# Refining a nanobody against an NHR domain-containing protein

The starting design is a 122-residue nanobody modelled against an NHR domain-containing protein from Tetraodon nigroviridis, whose sequence here may cover just one domain.

Target: HSCGGSCLGPLTFHCQVLGDKVSLSHGCRLATRMESTFKNGLVFSSRPVSLKEKIHLKVVRSAPNWHGALRVGFTSVHPAGRSLPLAPMAIPDLSEKPNHWAAAVHESYCTAGSELKFWVSSGGKMFLHVNDKDLEILQGVDVSKPLWAMIDIYGQTSSIFL

Starting nanobody: QVQLQESGGGLVQAGGSLRLSCAASGNISSIYFMGWYRQAPGKERELVAGIKRSGRTYYADSVKGRFTISRDNAKNTVYLQMNSLKPEDTAVYYCAVDAGGSRDSVVTRFYWGQGTQVTVSS

The predicted pose of the binder on its target:
């Protein structure tokens, strides 16, 4: 949507570096985690994201038999440098390590059809847009390095579209 | 902001019972979910049982009918009564709590206990 004269096209998920229970479709824009588990749903953006670039997610499917919902954040660790299988959960398995920042979104905001946006400011603050409100949800993101979006298709959240 | 204290683990013979306890302290008014997860050596951590503030409960299929989760609201303590224990229930059991944020509860914070060992001998 914010594509001007130098548009990179829609943001996609990294096609190779995926949580153990994730499958991709629709040109790496639709990510689905197996509903038989609450975990192993990590995905990353296919490229670094810009400061203030709004990462737009649509929740396509939600399975109410688990607790919790998607986690969103950023990392300065290049996805291609990661070993498979990936960590089972963004929180706590990555969020307590250097160069990872993640926040959990309450499950009531992650029902099927929900749209969320998140981004990082030049000051290292992470924001979430949901229900027509912009909320600061985290701070201290290291903006001196390239950042990839980090998303955990966790718990009740089972399918998301970029 | 939330501290968790687990107790009640130990060694028990197959067919026996144990009761796990987890007391939450700190900023406890925002807690909307309390539960138990377990992890056996070489296995992935799994959700065993959970209870929401509403009283709604969840159980893994492998423990239904044998385990009961309950909550003492006055003590902010969650219990897991484990009956008819089997050797495959052997694991470290972790208390976990999910708490809403202070403003509008859009972002949550998930807290893990240190874990308590349960060993079921045959």
């Amino acid at each position: 949507h914010s594509c001007g004269g130098s548009c990179l096209g829609p943001l996609t998920f990294h096609c190779q570096v995926l949580g153990d229970k994730v499958s991709l479709s629709h040109g790496c824009r639709l990510a689905t985690r197996m509903e038989s588990t609450f975990k192993n749903g990590l995905v990353f953006s296919s490229r670094p994201v810009s400061l203030k670039e709004k990462i737009h997610l649509k929740v396509v499917r939600s399975a109410p038999n688990w607790h919790g919902a998607l986690r969103v954040g950023f990392t300065s660790v290049h996805p291609a440098g990661r070993s498979l299988p990936l960590a089972p959960m963004a929180i706590p398995d990555l969020s307590e390590k250097p160069n990872h920042w993640a926040a959990a979104v309450h499950e009531s905001y992650c029902t099927a059809g929900s749209e969320l946006k998140f981004w990082v400011s030049s000051g290292g603050k992470m924001f979430l847009h949901v229900n027509d409100k912009d909320l600061e949800i985290l701070q201290g993101v290291d903006v001196s390095k390239p950042l990839w979006a980090m998303i955990d298709i966790y718990g009740q959240t089972s399918s998301i579209f970029l | 902001q939330v501290q968790l204290q687990e107790s009640g683990g130990g060694l028990v013979q197959a067919g026996g019972s144990l009761r796990l306890s987890c007391a939450a302290s700190g900023n406890i008014s925002s807690i909307y979910f309390m539960g138990w997860y377990r992890q056996a050596p070489g296995k992935e951590r799994e959700l065993v049982a959970g209870i929401k503030r509403s009283g709604r409960t969840y159980y893994a299929d492998s423990v239904k009918g044998r385990f009961t989760i309950s909550r003492d609201n006055a003590k902010n303590t969650v219990y897991l009564q484990m009956n008819s224990l089997k050797p495959e229930d052997t694991a470290v059991y972790y208390c976990a709590v999910d708490a809403g944020g202070s403003r509008d509860s859009v972002v949550t914070r998930f807290y893990w206990g240190q874990g308590t060992q349960v060993t079921v001998s045959s």

Numbering runs sequentially along each chain and follows no antibody scheme. Nothing here is measured: every structure and outcome is a computed prediction.

The nanobody's CDR3 lies along the target, with V106 and T108 making backbone hydrogen bonds to target H106 and A104, while V106 and V107 cover a hydrophobic patch. Binder Y32, F33 and D98 gather around target H67, and K52 pairs with target E107. The framework also takes part: Y37, E44 and R45 meet the target's F38 to N40 loop, and W112 rests on target M89 and P92.

Each round tests replacements against the working design, the best one so far.

## Round 1: K52R

Binder K52, in CDR2, forms a salt bridge with target E107. K52R is predicted to weaken binding, so lysine stays. Arginine makes the same bridge, and the contacts do not explain the loss. Its broader charged group may simply fit less comfortably.

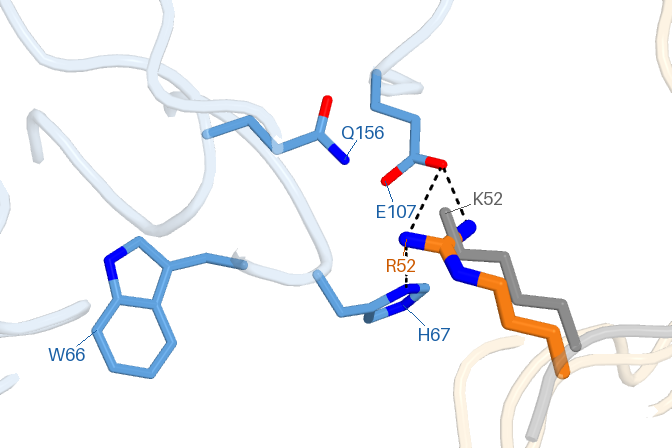
K52R near target W66, H67, E107 and Q156, with the old side chain gray, the new one orange and target residues blue. Throughout, dashed lines are the polar contacts of just the one model drawn; some don't hold up in repeat predictions, and the text doesn't count them.

## Round 2: F33Y

Binder F33, in CDR1, rests against target H67. Under F33Y, the interface is expected to become stronger, and the replacement joins the working design.

Tyrosine keeps the ring contact, and binder K52 gains a hydrogen bond to the same histidine. The added hydroxyl may help arrange the polar groups around target H67.

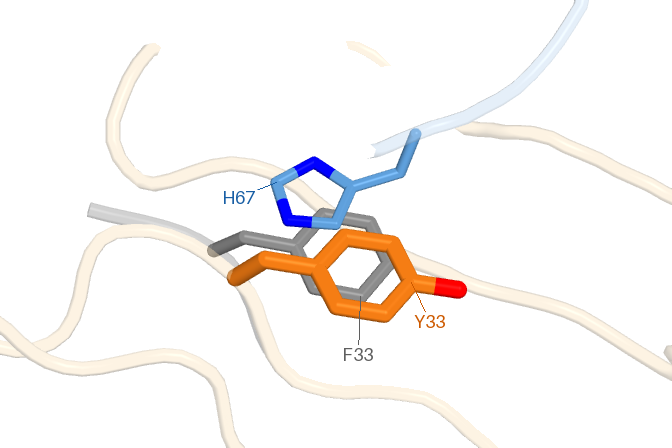
F33Y beside target H67.

## Round 3: Y32D+Y58F+R109Y

Binder Y32, in CDR1, leans on target H106. Y58, in CDR2, grazes target P64, N65 and W66, while R109, in CDR3, has no lasting contact. The prediction marks Y32D+Y58F+R109Y as probably a better binder, and all three are carried forward.

D32 gives up the packing and sits near the like charge of target E107. F58 brushes the same loop, now including target H67, and binder Y109 finds no steady partner. These contacts do not account for the gain, and no single replacement can be credited.

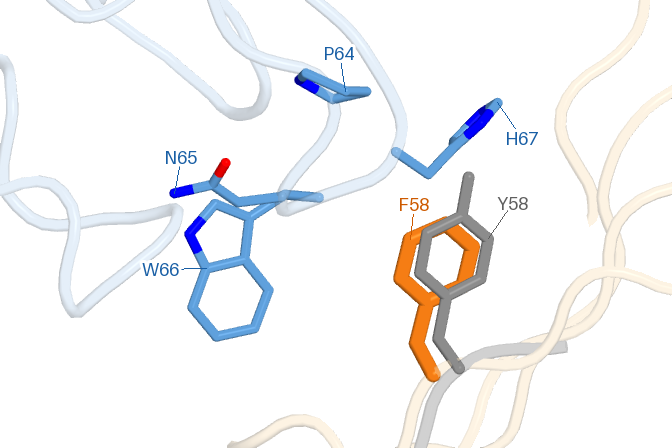
Y58F alongside target P64, N65, W66 and H67.

## Round 4: G100F

Binder G100, in CDR3, has no consistent contact with the target. G100F is predicted to improve binding and enters the working design.

The new ring lies against target H106, and binder D32 now hydrogen-bonds to that histidine. The packing may help, but so may the removal of glycine, since almost any side chain makes a loop less flexible.

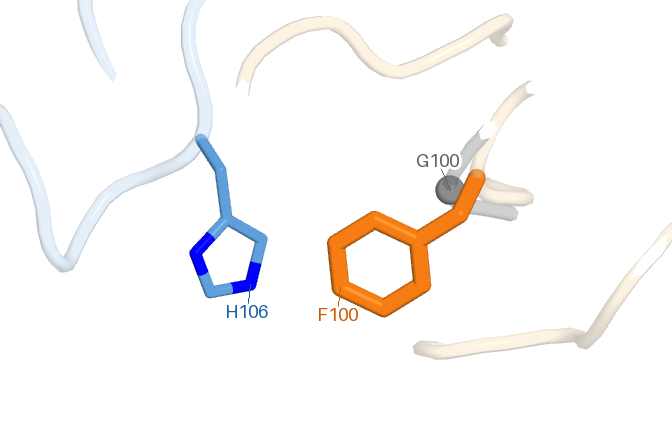
G100F beside target H106.

## Round 5: F100Y

Binder F100 lies against target H106. Under F100Y, the modelled interface becomes neither stronger nor weaker, and phenylalanine stays.

Tyrosine preserves the packing and adds a hydrogen bond to target H106. That bond may only repay the cost of taking both partners away from water.

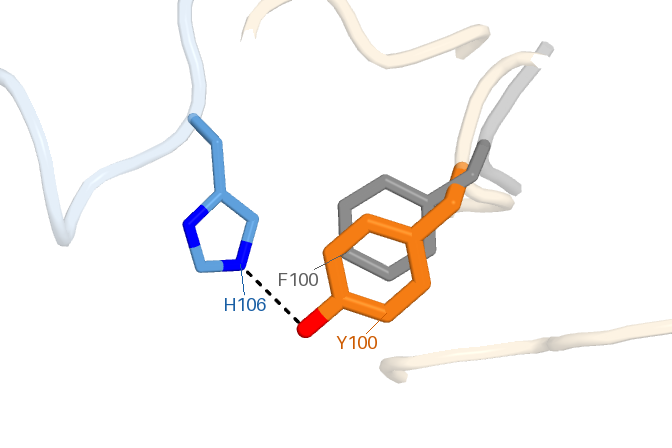
F100Y next to target H106.

## Round 6: D32K+Y33N+T108F

Binder D32 hydrogen-bonds to target H106, and Y33 rests on target H67. T108, in CDR3, pairs with the backbone of target A104 and touches target H106. The prediction for D32K+Y33N+T108F is a much worse binder, and the set is discarded.

The nanobody can no longer be placed reliably on the target, so there are no new contacts to read. The charge reversal, the lost ring or the added bulk beside the paired backbones could each contribute.

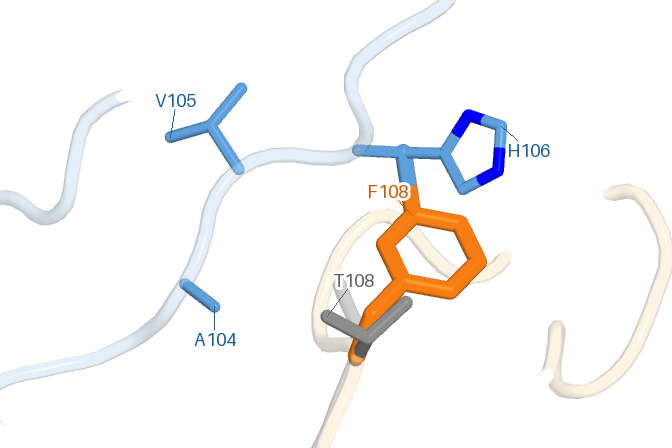
T108F with target A104, V105 and H106.

## Round 7: R56W

Binder R56, in CDR2, donates a hydrogen bond to the backbone of target P64. R56W is predicted to weaken binding greatly, so arginine remains.

Tryptophan finds no stable contact. Binder D32 and K52 also lose their hydrogen bonds to target H106 and H67, and E44 stops packing against target K39. Arginine's long reach to the target backbone may steady much of the interface.

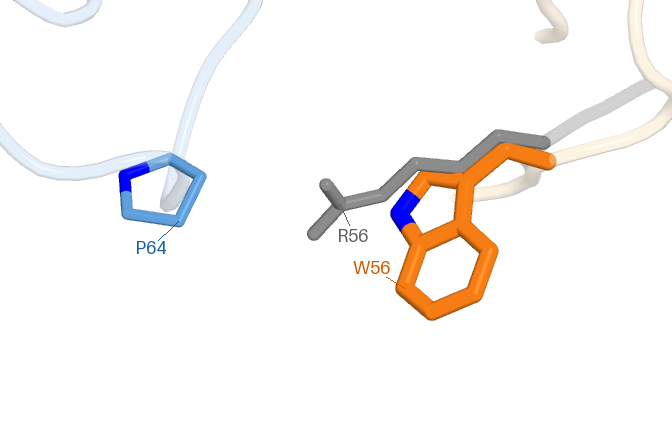
R56W near target P64.

## Round 8: R56M+S105I+T108G

Binder R56 bonds to target P64, and S105, in CDR3, hydrogen-bonds to target Y109. T108 contacts target A104 and H106. Under R56M+S105I+T108G, the interface is expected to become far weaker, and the working design stands.

The nanobody shifts. M56 settles on target W66, I105 only skims target H106 and Y109, and G108 retains just the backbone bond. Binder Y109 and F110 gain contacts, but D32 loses its bond to target H106, and framework packing on target F38 and K39 disappears. Losing R56 is a plausible cause, though it is not isolated here.

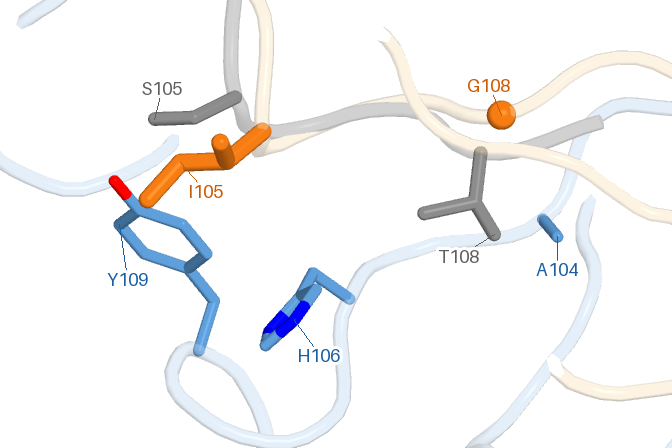
T108G and S105I with target A104, H106 and Y109.

## Round 9: Y109F

The binder's Y109 makes only glancing contact with target I137. Y109F is computed to be probably a neutral change and is not adopted.

Phenylalanine has no steady partner, and binder K52 loses its packing against target H67. The hydroxyl seems to contribute little at this edge of the interface.

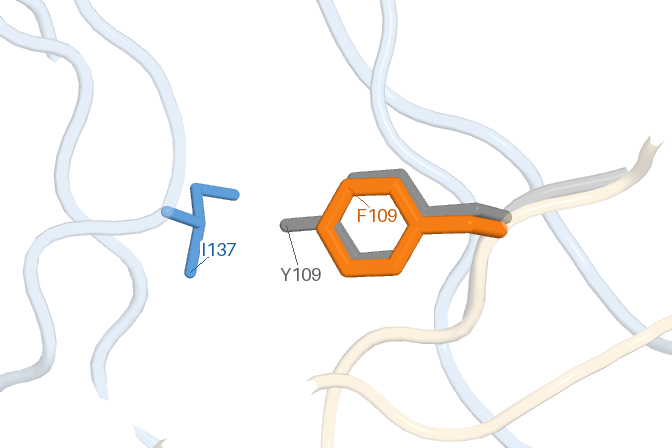
Binder Y109F near target I137.

## Round 10: K52R+S105V+Y109H

Binder K52 bridges to target E107 and meets target H67 through both packing and a hydrogen bond. S105 bonds to target Y109, while the binder's own Y109 grazes target I137. K52R+S105V+Y109H is predicted to weaken binding sharply and is dropped.

R52 keeps the polar contacts but loses the packing. V105 lacks serine's hydrogen bond, H109 holds nothing steadily, and binder F58 loosens from target N65 and W66. K52R is unfavorable alone in round 1, so it probably explains part of the decline.

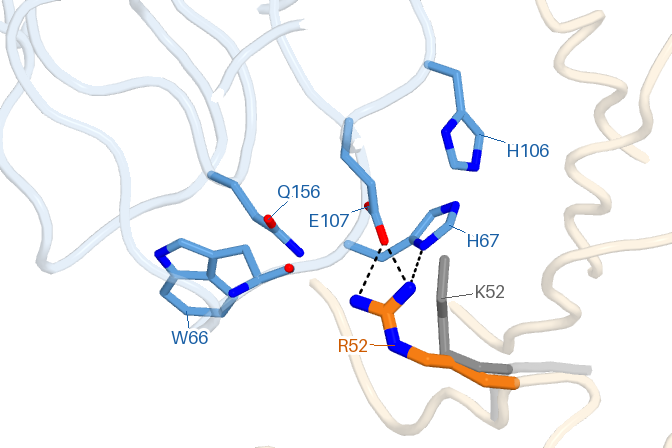
K52R among target W66, H67, H106, E107 and Q156.

## Round 11: Y33F

Binder Y33 rests on target H67, and this replacement restores the starting residue. Under Y33F, the predicted interface becomes weaker, so tyrosine stays.

Phenylalanine still meets the histidine, and binder R56 gains packing on target P64. However, K52, E44 and W112 lose theirs on target H67, K39 and M89, respectively. As in round 2, the hydroxyl appears to support contacts made by other residues.

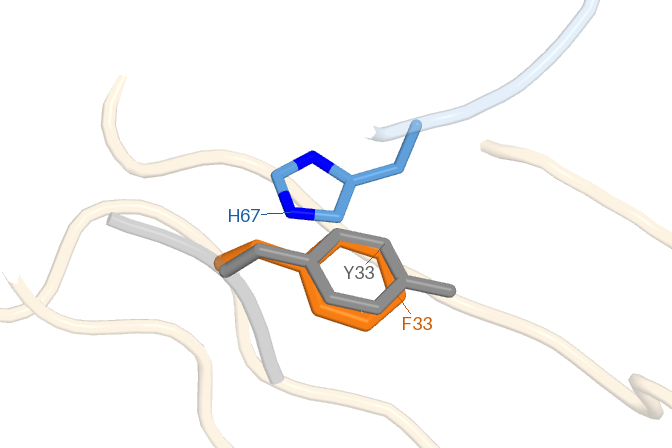
Y33F beside target H67.

## Round 12: Y33R+R56F+F110G

Binder Y33 contacts target H67, and R56 bonds to target P64. F110, in CDR3, lightly brushes target H67, R71, I91 and Y154. The prediction marks Y33R+R56F+F110G as probably a far worse binder, and none of the three is kept.

R33 touches and hydrogen-bonds to target H67, but F56 and G110 make no lasting contact. Binder Y109 gains a bond to the backbone of target I137, while Y37 and E44 lose contacts along target F38 to N40. Losing the R56 bond may again matter, although the three effects cannot be separated.

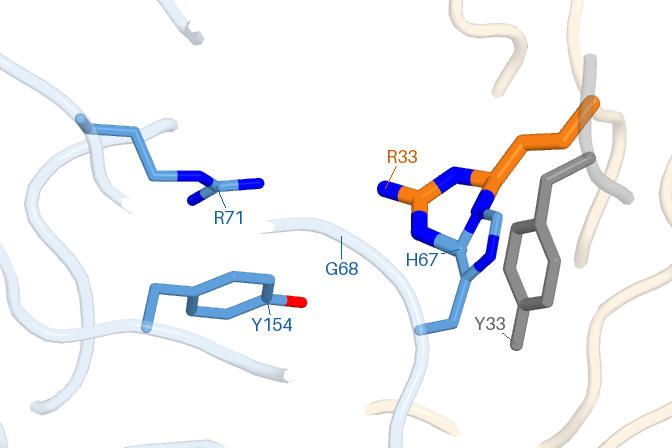
Y33R with target H67, G68, R71 and Y154.

## Round 13: Y33K

The ring of binder Y33 lies against target H67. Y33K is predicted to weaken binding severely and is set aside.

Lysine still touches the histidine, but binder K52 and D98 lose their hydrogen bonds to it, and E44 loses its salt bridge to target K39. A flexible, positive side chain probably disturbs a polar network that a neutral ring supports.

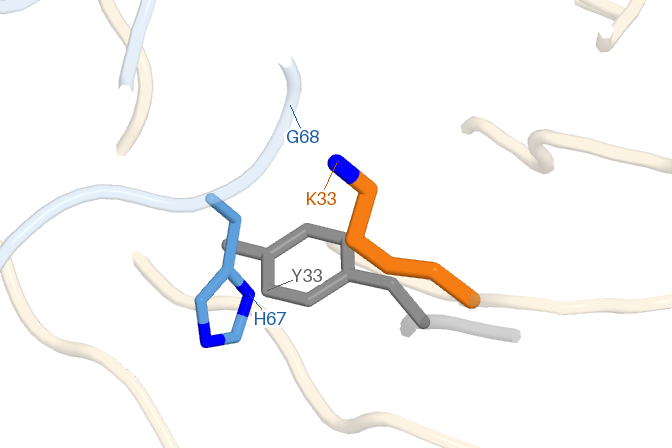
Y33K next to target H67 and G68.

## Round 14: F110G

Binder F110 sits just within reach of target H67, R71, I91 and Y154. Under F110G, the interface is expected to become neither stronger nor weaker, and F110 remains.

Glycine makes no steady contact, and binder D98, T108 and W112 each lose some packing without evident cost. The ring appears dispensable, which points to positions 33 and 56 as the likelier trouble in round 12.

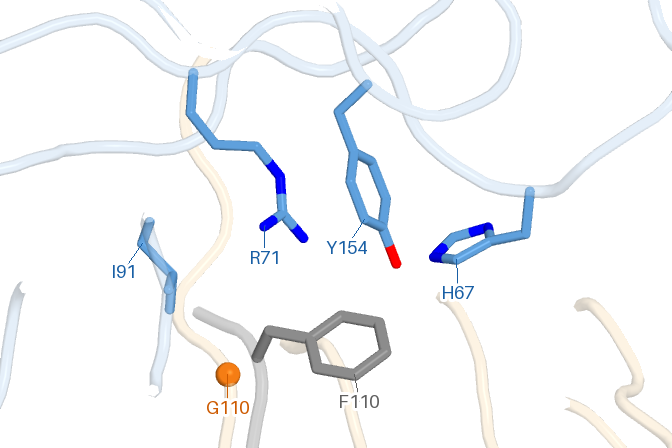
F110G with target H67, R71, I91 and Y154.

## Round 15: F100V

Binder F100 presses against target H106. F100V is computed to be probably a neutral change, so the working design is unaltered.

Valine scarcely reaches the histidine, and binder K52 loses its packing on target H67. Since valine, phenylalanine and tyrosine fare alike, the gain in round 4 may owe more to replacing glycine than to adding a ring.

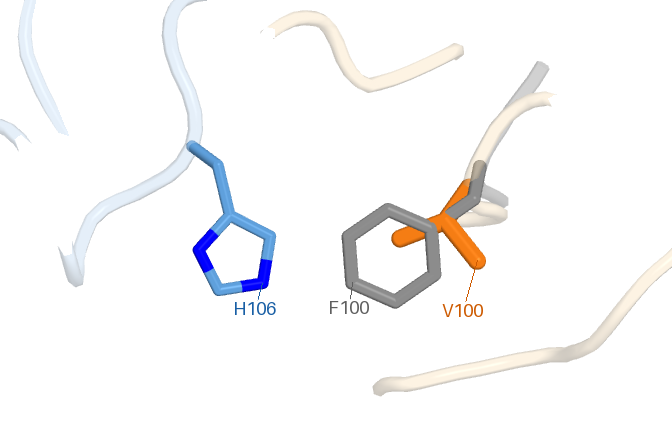
F100V beside target H106.

## Round 16: Y33T+D98S+F100V

Binder Y33 and the CDR3 residue D98 both touch target H67, with D98 also hydrogen-bonding to it. F100 rests on target H106. Y33T+D98S+F100V is predicted to weaken binding greatly and is rejected.

No dependable bound arrangement emerges. Because F100V alone is about neutral, the likelier cause is the shortening of the side chains around target H67.

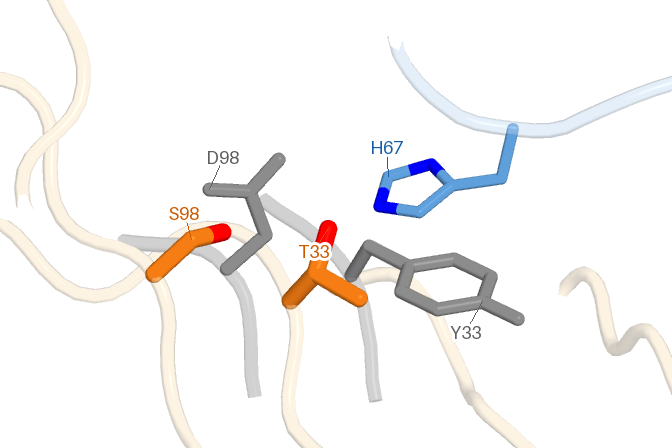
Y33T and D98S around target H67.

## Round 17: S105D

Binder S105 hydrogen-bonds to target Y109. Under S105D, the modelled interface becomes neither stronger nor weaker, and serine stays.

Aspartate keeps the bond, packs against that tyrosine and adds a salt bridge to target K133, while binder W112 loses its packing on target M89. The cost of stripping water from the charges may cancel the benefit.

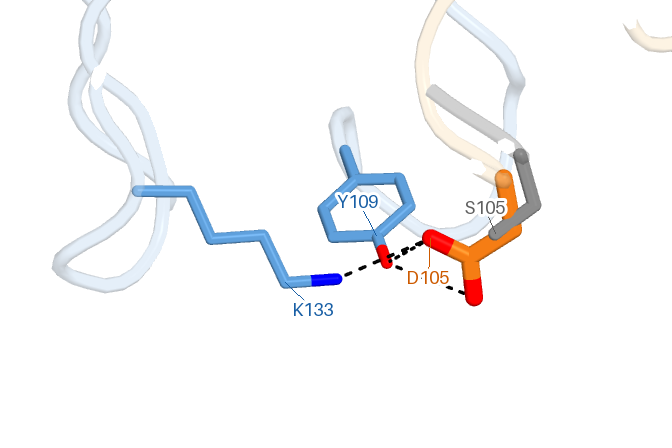
S105D with target Y109 and K133.

## The resulting design

The best design is the one reached in round 4, carrying Y32D+F33Y+Y58F+G100F+R109Y. It is predicted to bind far better than the starting nanobody, and its interface is modelled with confidence.

Final nanobody: QVQLQESGGGLVQAGGSLRLSCAASGNISSIDYMGWYRQAPGKERELVAGIKRSGRTFYADSVKGRFTISRDNAKNTVYLQMNSLKPEDTAVYYCAVDAFGSRDSVVTYFYWGQGTQVTVSS

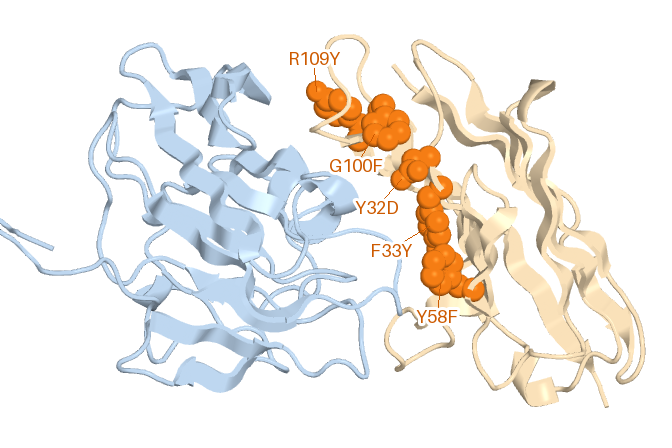
The whole final complex, with the target pale blue, the binder pale orange and side chains that differ from the start as orange spheres.

## What this target wants from a binder

The predictions favor a closely fitted cluster around target H67. At binder position 33, tyrosine does better than phenylalanine and far better than lysine. At 52, lysine is preferred to arginine and bridges to target E107. D98 adds a hydrogen bond to the histidine, though it is never tested alone. Position 56 favors arginine, which reaches the backbone of target P64. Every variant with a hydrophobic residue there fares much worse, although only tryptophan is tried singly.

Near target H106, binder position 100 favors something larger than glycine, with phenylalanine, tyrosine and valine serving about equally. Position 105 accepts serine or aspartate, both able to bond to target Y109. Binder position 109 tolerates tyrosine or phenylalanine, and 110 can lose its ring.

The modelled interface also rests on backbone pairing by binder V106 and T108, hydrophobic contacts from V106 and V107, and F58 against target N65 and W66. Framework residues Y37, E44, R45, L47 and W112 complete it. The individual contributions of these residues remain untested.

The predictions argue against placing a positive charge at 33, stripping the side chains around target H67, or trading R56 for hydrophobic bulk. They also give no reason to assume that an extra hydrogen bond or salt bridge makes a better binder.